# Antibody swaps against flagellar protein FlgN

Target, flagellar protein FlgN: MLIEILKEMQNKYQCIVEIERMTQEIGESLSRNDRTSVQLLLGMRQEVMDKADIHERNMNCLISALPPVEAAQVRDWSKGNDDYKPASPVAERLVERGRNFQFVRKRVIEMDRHISTRLAGKDSYYNR

Starting antibody Fv, numbered sequentially along each chain: VH: EVQLVQSGAEVKKPGESLKISCKGSGYDFTLSRIGWVRQMPGKGLEWMGYINLIDSKTRYSEKFKVQVTISADKSISTAYLQWSSLKASDTAMYYCARSPFITLGIGPYDVWGQGTLVTVSS VL: DIVMTQTPLSLSVTPGQPASISCRSSQSVQTILGYNLLHWYLQKPGQSPQLLIYEASNRASGVPDRFSGSGSGTDFTLKISRVEAEDVGVYYCMQTRSLPLTFGQGTKVEIK

The two are predicted to dock like this:
Amino acid sequence: MLIEILKEMQNKYQCIVEIERMTQEIGESLSRNDRTSVQLLLGMRQEVMDKADIHERNMNCLISALPPVEAAQVRDWSKGNDDYKPASPVAERLVERGRNFQFVRKRVIEMDRHISTRLAGKDSYYNR
Amino acid sequence: EVQLVQSGAEVKKPGESLKISCKGSGYDFTLSRIGWVRQMPGKGLEWMGYINLIDSKTRYSEKFKVQVTISADKSISTAYLQWSSLKASDTAMYYCARSPFITLGIGPYDVWGQGTLVTVSS
Amino acid sequence: DIVMTQTPLSLSVTPGQPASISCRSSQSVQTILGYNLLHWYLQKPGQSPQLLIYEASNRASGVPDRFSGSGSGTDFTLKISRVEAEDVGVYYCMQTRSLPLTFGQGTKVEIK
Repeated sequence: MLIEILKEMQNKYQCIVEIERMTQEIGESLSRNDRTSVQLLLGMRQEVMDKADIHERNMNCLISALPPVEAAQVRDWSKGNDDYKPASPVAERLVERGRNFQFVRKRVIEMDRHISTRLAGKDSYYNR
Repeated sequence: EVQLVQSGAEVKKPGESLKISCKGSGYDFTLSRIGWVRQMPGKGLEWMGYINLIDSKTRYSEKFKVQVTISADKSISTAYLQWSSLKASDTAMYYCARSPFITLGIGPYDVWGQGTLVTVSS
Repeated sequence: DIVMTQTPLSLSVTPGQPASISCRSSQSVQTILGYNLLHWYLQKPGQSPQLLIYEASNRASGVPDRFSGSGSGTDFTLKISRVEAEDVGVYYCMQTRSLPLTFGQGTKVEIK
């Protein structure tokens, strides 16, 4: 059911938005040298990442239960690819969520790289 | 520079206890995971488990969960691997390795200790 | 558990020749963010393992550009464009996508 897939995608999107917020808070706490907050936020962020993995697995299971052609289309839509035009409001929302997820994902990656440089110093594998 | 320095080689008899150490320096030890990897003579690498030094939680490979205890003393930047009763089959090289807490998942082991050879024989 | 299968298990190479090592996982090692949590290590004789490639395709600091990694999902390849004497040792792939963390069996590379 496409509606169930959209619900998992929406939950996954909510997770990445929360991960972004926590990642920004980690950066701010590190700038204040507030190590207690940094340690707490890193743990809380990991819990949200684990929750996001569950939603990803659920969504993949739902997609895999579809006929192969339909599964391929839904995978493309969930990644924000609309080369095959979505024919329903639910499919259009799935494409939109997929695009929004990719945008937030890129921002999270960039912030995490910056934080890893601050936390690990010159020995961060991101810096080398 | 980031380093992990392990305790020296051990020669033990079956049934004896053992605790080997891994001391980290050159970075914030408390913002990392320390994993333990076994390599039996002539064999490949086996992941045993890790300790997450942010929350002190451990995770074990099921194979090793009952056989070893992973711990740390944050005040001296040292992680430990210990057995309550060694077996001859515990003869191996044991490595510690760091995974920095900088990835949205579990990162690679980017720094390794020099290894501790443990020999258990009658 | 994710099983990592390396092929070949042994290579004998003339210096200057290319080498290619395959690593296949029993499940995808790609994360929700699109990272492939697949890493390559070299263990030179008598030494600890050292990180060569992280996240499938990124060279670790100080690793020569003759080493390259590629692949996604379940199929990964490490290439050495021109094997040198110092590249002798055992190469391991490792996944960090899921607990337990698992290594491939290793690929021994020797100079002919």

All structures and binding effects here come from computation, not from measurement.

## Mutant 1

Carrying P to S at heavy position 100 and Y to F at light position 54, the binder is predicted to bind about as well as the start. In CDR-H3, serine loses proline's packing on target Y125, while the light framework phenylalanine still meets Y125 and adds target Y126. Neither swap is kept.

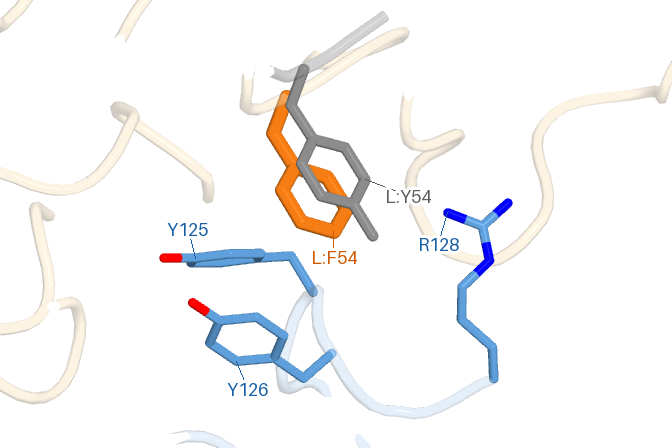
Light Y to F at position 54 beside target Y125, Y126 and R128, with the old side chain gray, the new orange and target residues blue. Only one of the repeated predictions is pictured each time, with dashes for its possible hydrogen bonds; the discussion ignores those that don't recur across predictions.

## Mutant 2

With light I to N at position 32 and E to V at position 55, the binder's predicted hold is far weaker. In CDR-L1, I32 rests against target K12, A52, E56 and F101, whereas CDR-L2's E55 only grazes the target. Losing the isoleucine's packing may matter, but the mutant yields no reliable pose, and neither swap can be singled out.

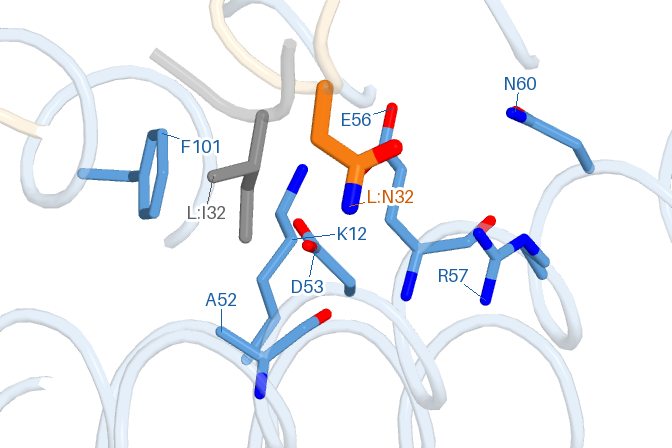
Light I to N at position 32, overlaid on the earlier pose near target K12, A52, E56 and F101.

## Mutant 3

T to E at heavy position 30, with Y to F at light position 54, is predicted to leave the binder about as potent as the current lead. The CDR-H1 glutamate turns a marginal contact into a salt bridge with target R35, and phenylalanine preserves packing on target Y125. The bridge may merely repay the cost of pulling charges from water.

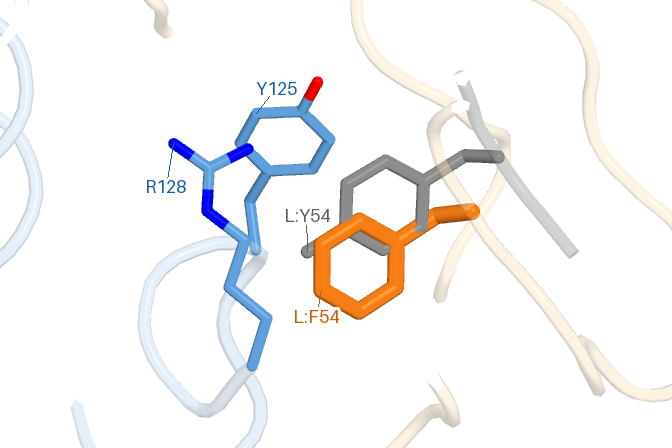
Light Y to F at position 54, with target Y125 and R128.

## Mutant 4

Carrying L to E at light position 33, the binder is severely impaired in predicted binding. This CDR-L1 leucine lies against target I16 and R105, and also makes a backbone hydrogen bond to R105. Glutamate gives no dependable pose, plausibly because a charge is costly in a spot suited to hydrocarbon.

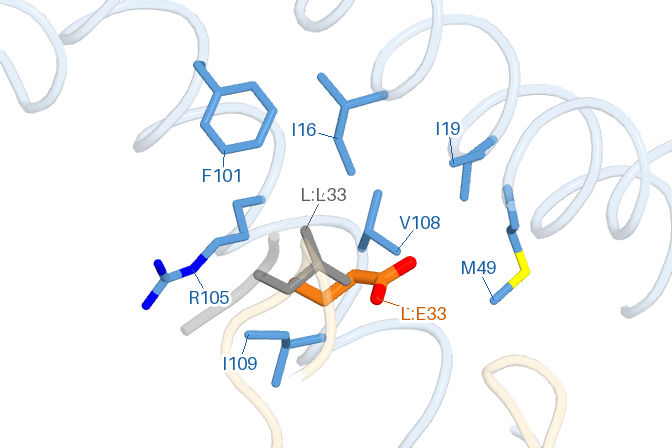
Light L to E at position 33, with target I16, I19 and R105.

## Mutant 5

With Y to E at light position 35, the modelled hold is essentially unchanged, so the current lead stays. This CDR-L1 position largely lets go of target I109, while heavy T30 gains a hydrogen bond to target R35 and heavy I102 meets target D112. The aromatic ring appears dispensable.

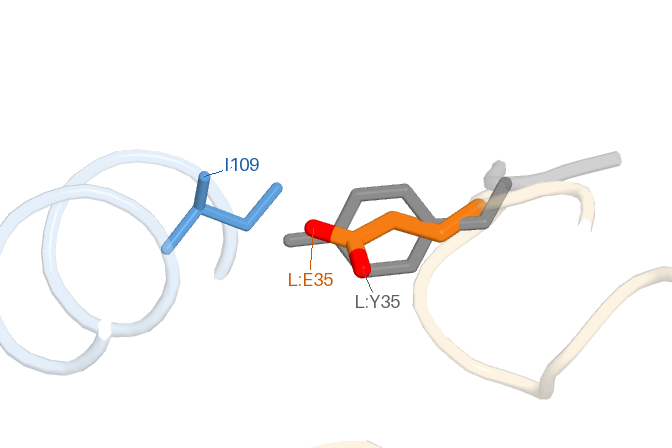
Light Y to E at position 35, beside target I109.

## Mutant 6

E to F at light position 55 is expected to make the binder less potent than the current lead. Phenylalanine settles on target Y125, which glutamate only brushes, but heavy I54 loses target L42 and heavy I102 loses target Y126. Although heavy T103 gains contacts, the bulky ring may disturb more than it adds.

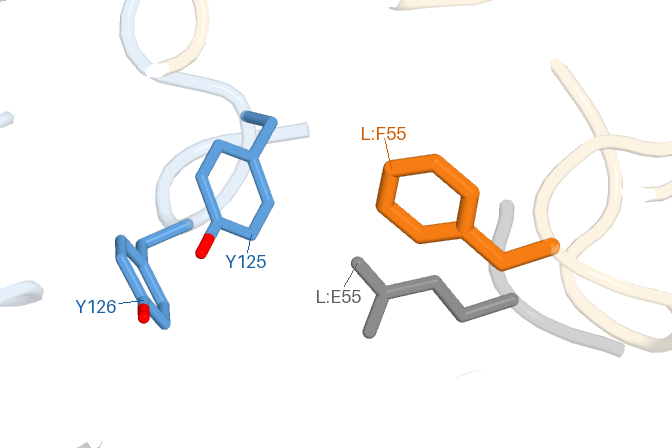
Light E to F at position 55, with target Y125 and Y126.

## Mutant 7

Carrying I to R at light position 32, the binder is impaired in computed binding. It adopts a different pose, with arginine skimming target R118 and L119 instead of occupying isoleucine's patch around target A52 and E56. A long, charged side chain probably fits that patch poorly.

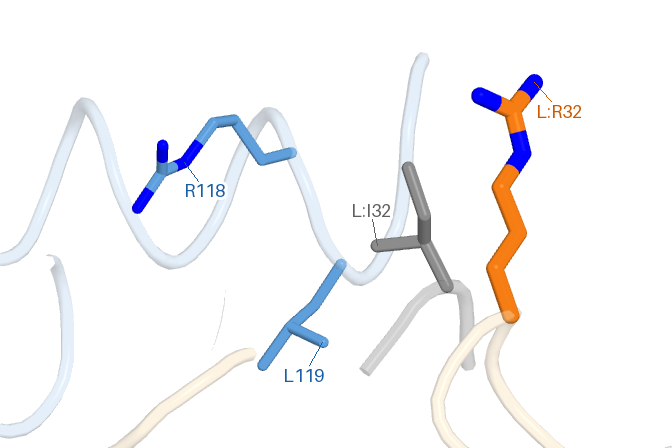
Light I to R at position 32 near target R118 and L119, with the old binder overlaid on the new pose.

## Mutant 8

With L to V at heavy position 31, the predicted hold is about the same. The shorter CDR-H1 side chain scarcely reaches target L119, which leucine packs against, suggesting that this contact contributes little. The start remains the current lead.

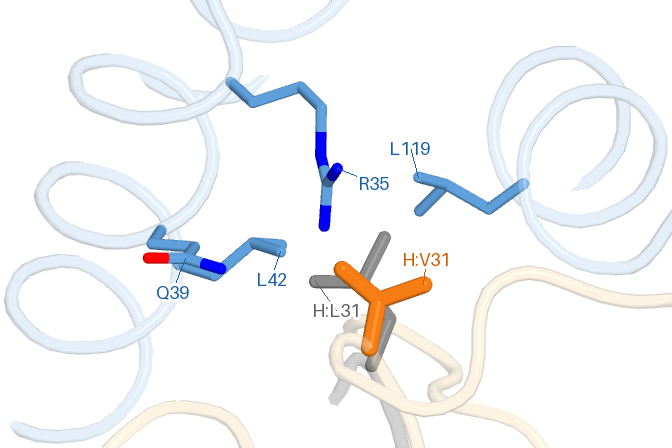
Heavy L to V at position 31, with target R35, Q39, L42 and L119.

## Mutant 9

Light I to A at position 32 and Y to L at position 35 are predicted to render the binder far more potent. Alanine gives up target K12 and F101, keeps A52 and E56, and gains packing and a backbone hydrogen bond with D53. Leucine replaces tyrosine against target I109. Heavy L104 now reaches I109 too, and heavy T103 makes a backbone hydrogen bond to target R45.

Smaller CDR-L1 side chains may let both loops sit closer, though neither swap can take sole credit. This mutant becomes the current lead.

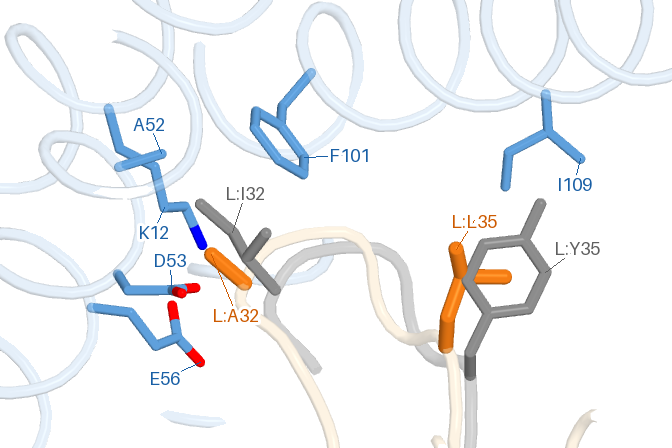
Light I to A at position 32 and Y to L at position 35, with target A52, D53, E56 and I109.

## Mutant 10

Carrying I to L at heavy position 54, the binder improves on the current lead in predicted binding. This CDR-H2 residue keeps target Q39 and adds R35. Leucine branches farther from the backbone than isoleucine, which may fit this helix surface better. The swap is carried forward.

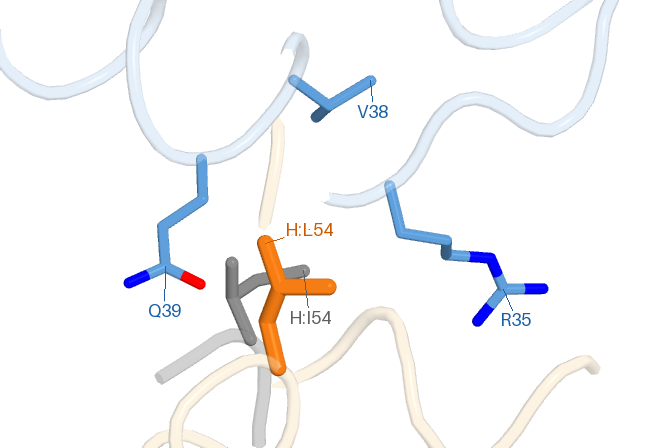
Heavy I to L at position 54 near target R35, V38 and Q39, with the old binder overlaid on the new pose.

## Mutant 11

With L to I at light position 35, the computed hold hardly changes. Both isomers offer hydrophobic contact to target I109, although light S61 loses its touch on target N127. The current lead keeps leucine.

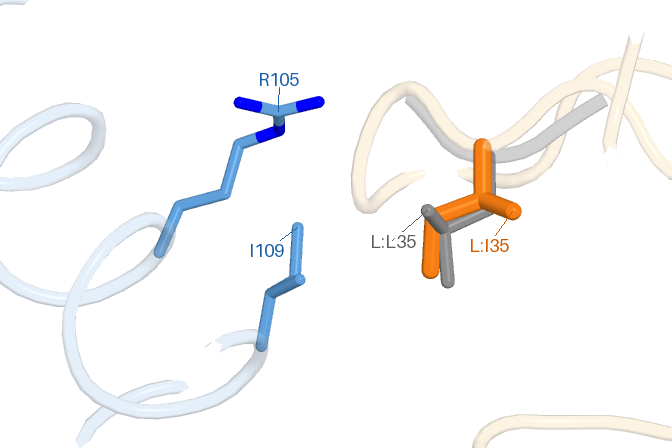
Light L to I at position 35, with target R105 and I109.

## Mutant 12

D to Q at heavy position 55 and A to V at light position 32 are expected to make the binder far less potent. In CDR-H2, glutamine loses most of aspartate's packing on target Q39. Valine reaches target K12 but forfeits alanine's packing and hydrogen bond with target D53. Its branching may hold the loop away, as isoleucine's might, but either swap could be responsible.

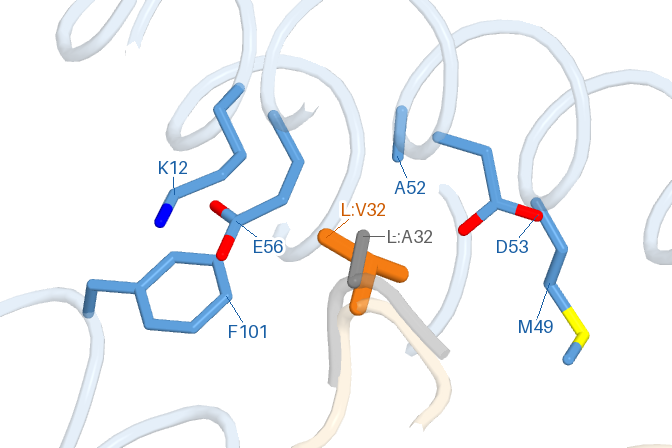
Light A to V at position 32, with target K12, A52, D53 and E56.

## Mutant 13

Carrying F to L at heavy position 101, the binder is improved in modelled binding. In CDR-H3, phenylalanine presses on target L42 and leucine only grazes it, so the contacts do not explain the gain. The swap joins the current lead.

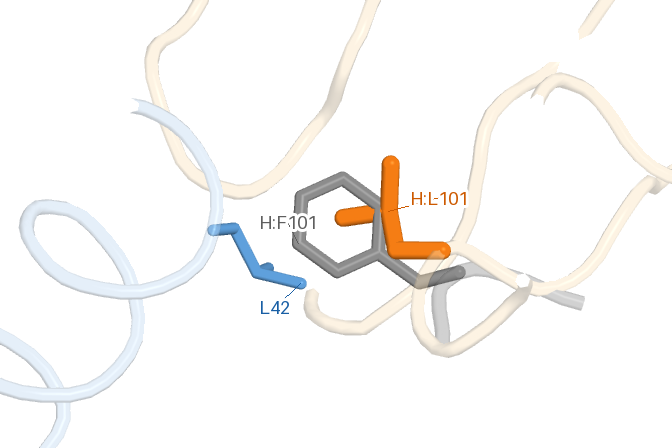
Heavy F to L at position 101, beside target L42.

## Mutant 14

With L to I at light position 35, now on the updated lead, the predicted hold is again about the same. Either side chain packs against target I109, which seems indifferent to the branching. Leucine stays.

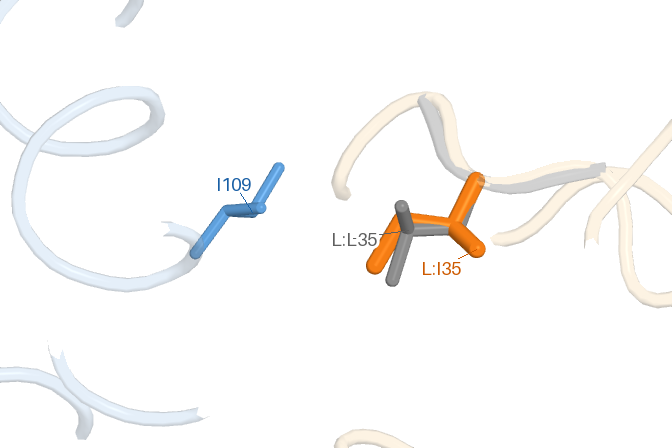
Light L to I at position 35, beside target I109.

## Mutant 15

L to S at heavy position 104 and T to R at light position 31 are predicted to render the binder far less potent. The CDR-H3 leucine nestles among target R45, M49, V108, I109 and D112, whereas serine offers only hydrogen bonds to D112. In CDR-L1, arginine replaces threonine's faint contact with salt bridges to target D50 and D53. These polar gains probably cannot repay the lost hydrophobic packing, though the swaps are not tested separately.

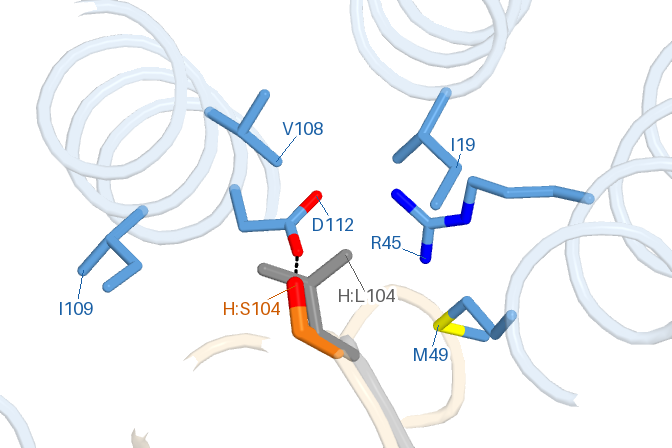
Heavy L to S at position 104, with target R45, M49, V108, I109 and D112.

## What FlgN wants from a binder

The best design is mutant 13, predicted to bind far better than the start. It carries light A32 and L35 with heavy L54 and L101.

Its sequence: VH: EVQLVQSGAEVKKPGESLKISCKGSGYDFTLSRIGWVRQMPGKGLEWMGYINLLDSKTRYSEKFKVQVTISADKSISTAYLQWSSLKASDTAMYYCARSPLITLGIGPYDVWGQGTLVTVSS VL: DIVMTQTPLSLSVTPGQPASISCRSSQSVQTALGLNLLHWYLQKPGQSPQLLIYEASNRASGVPDRFSGSGSGTDFTLKISRVEAEDVGVYYCMQTRSLPLTFGQGTKVEIK

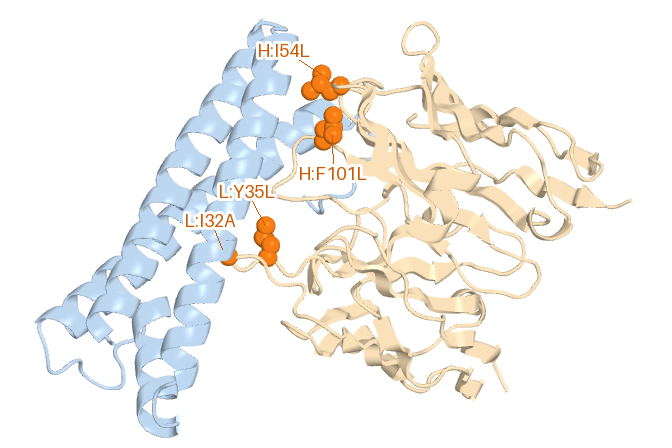
The final complex, with the target pale blue, the binder pale orange and side chains that differ from the start as orange spheres.

The predictions favor hydrophobic side chains against the target's helices: heavy L104 at target M49, V108 and I109, heavy I102 at target I26, L30, L42 and I115, and light L33 at target I16. Heavy P100 and P108 and light Y54 gather around the target's loop residue Y125. Salt bridges join heavy D28 to target R35, light E55 to target R113, and light R97 to target D53.

They also favor a small alanine at light 32, paired with leucine or isoleucine at light 35, and leucines at heavy 54 and 101. They disfavor glutamate at light 33, arginine at light 32 and phenylalanine at light 55. Paired swaps suggest also avoiding asparagine or valine at light 32 and a small polar residue at heavy 104.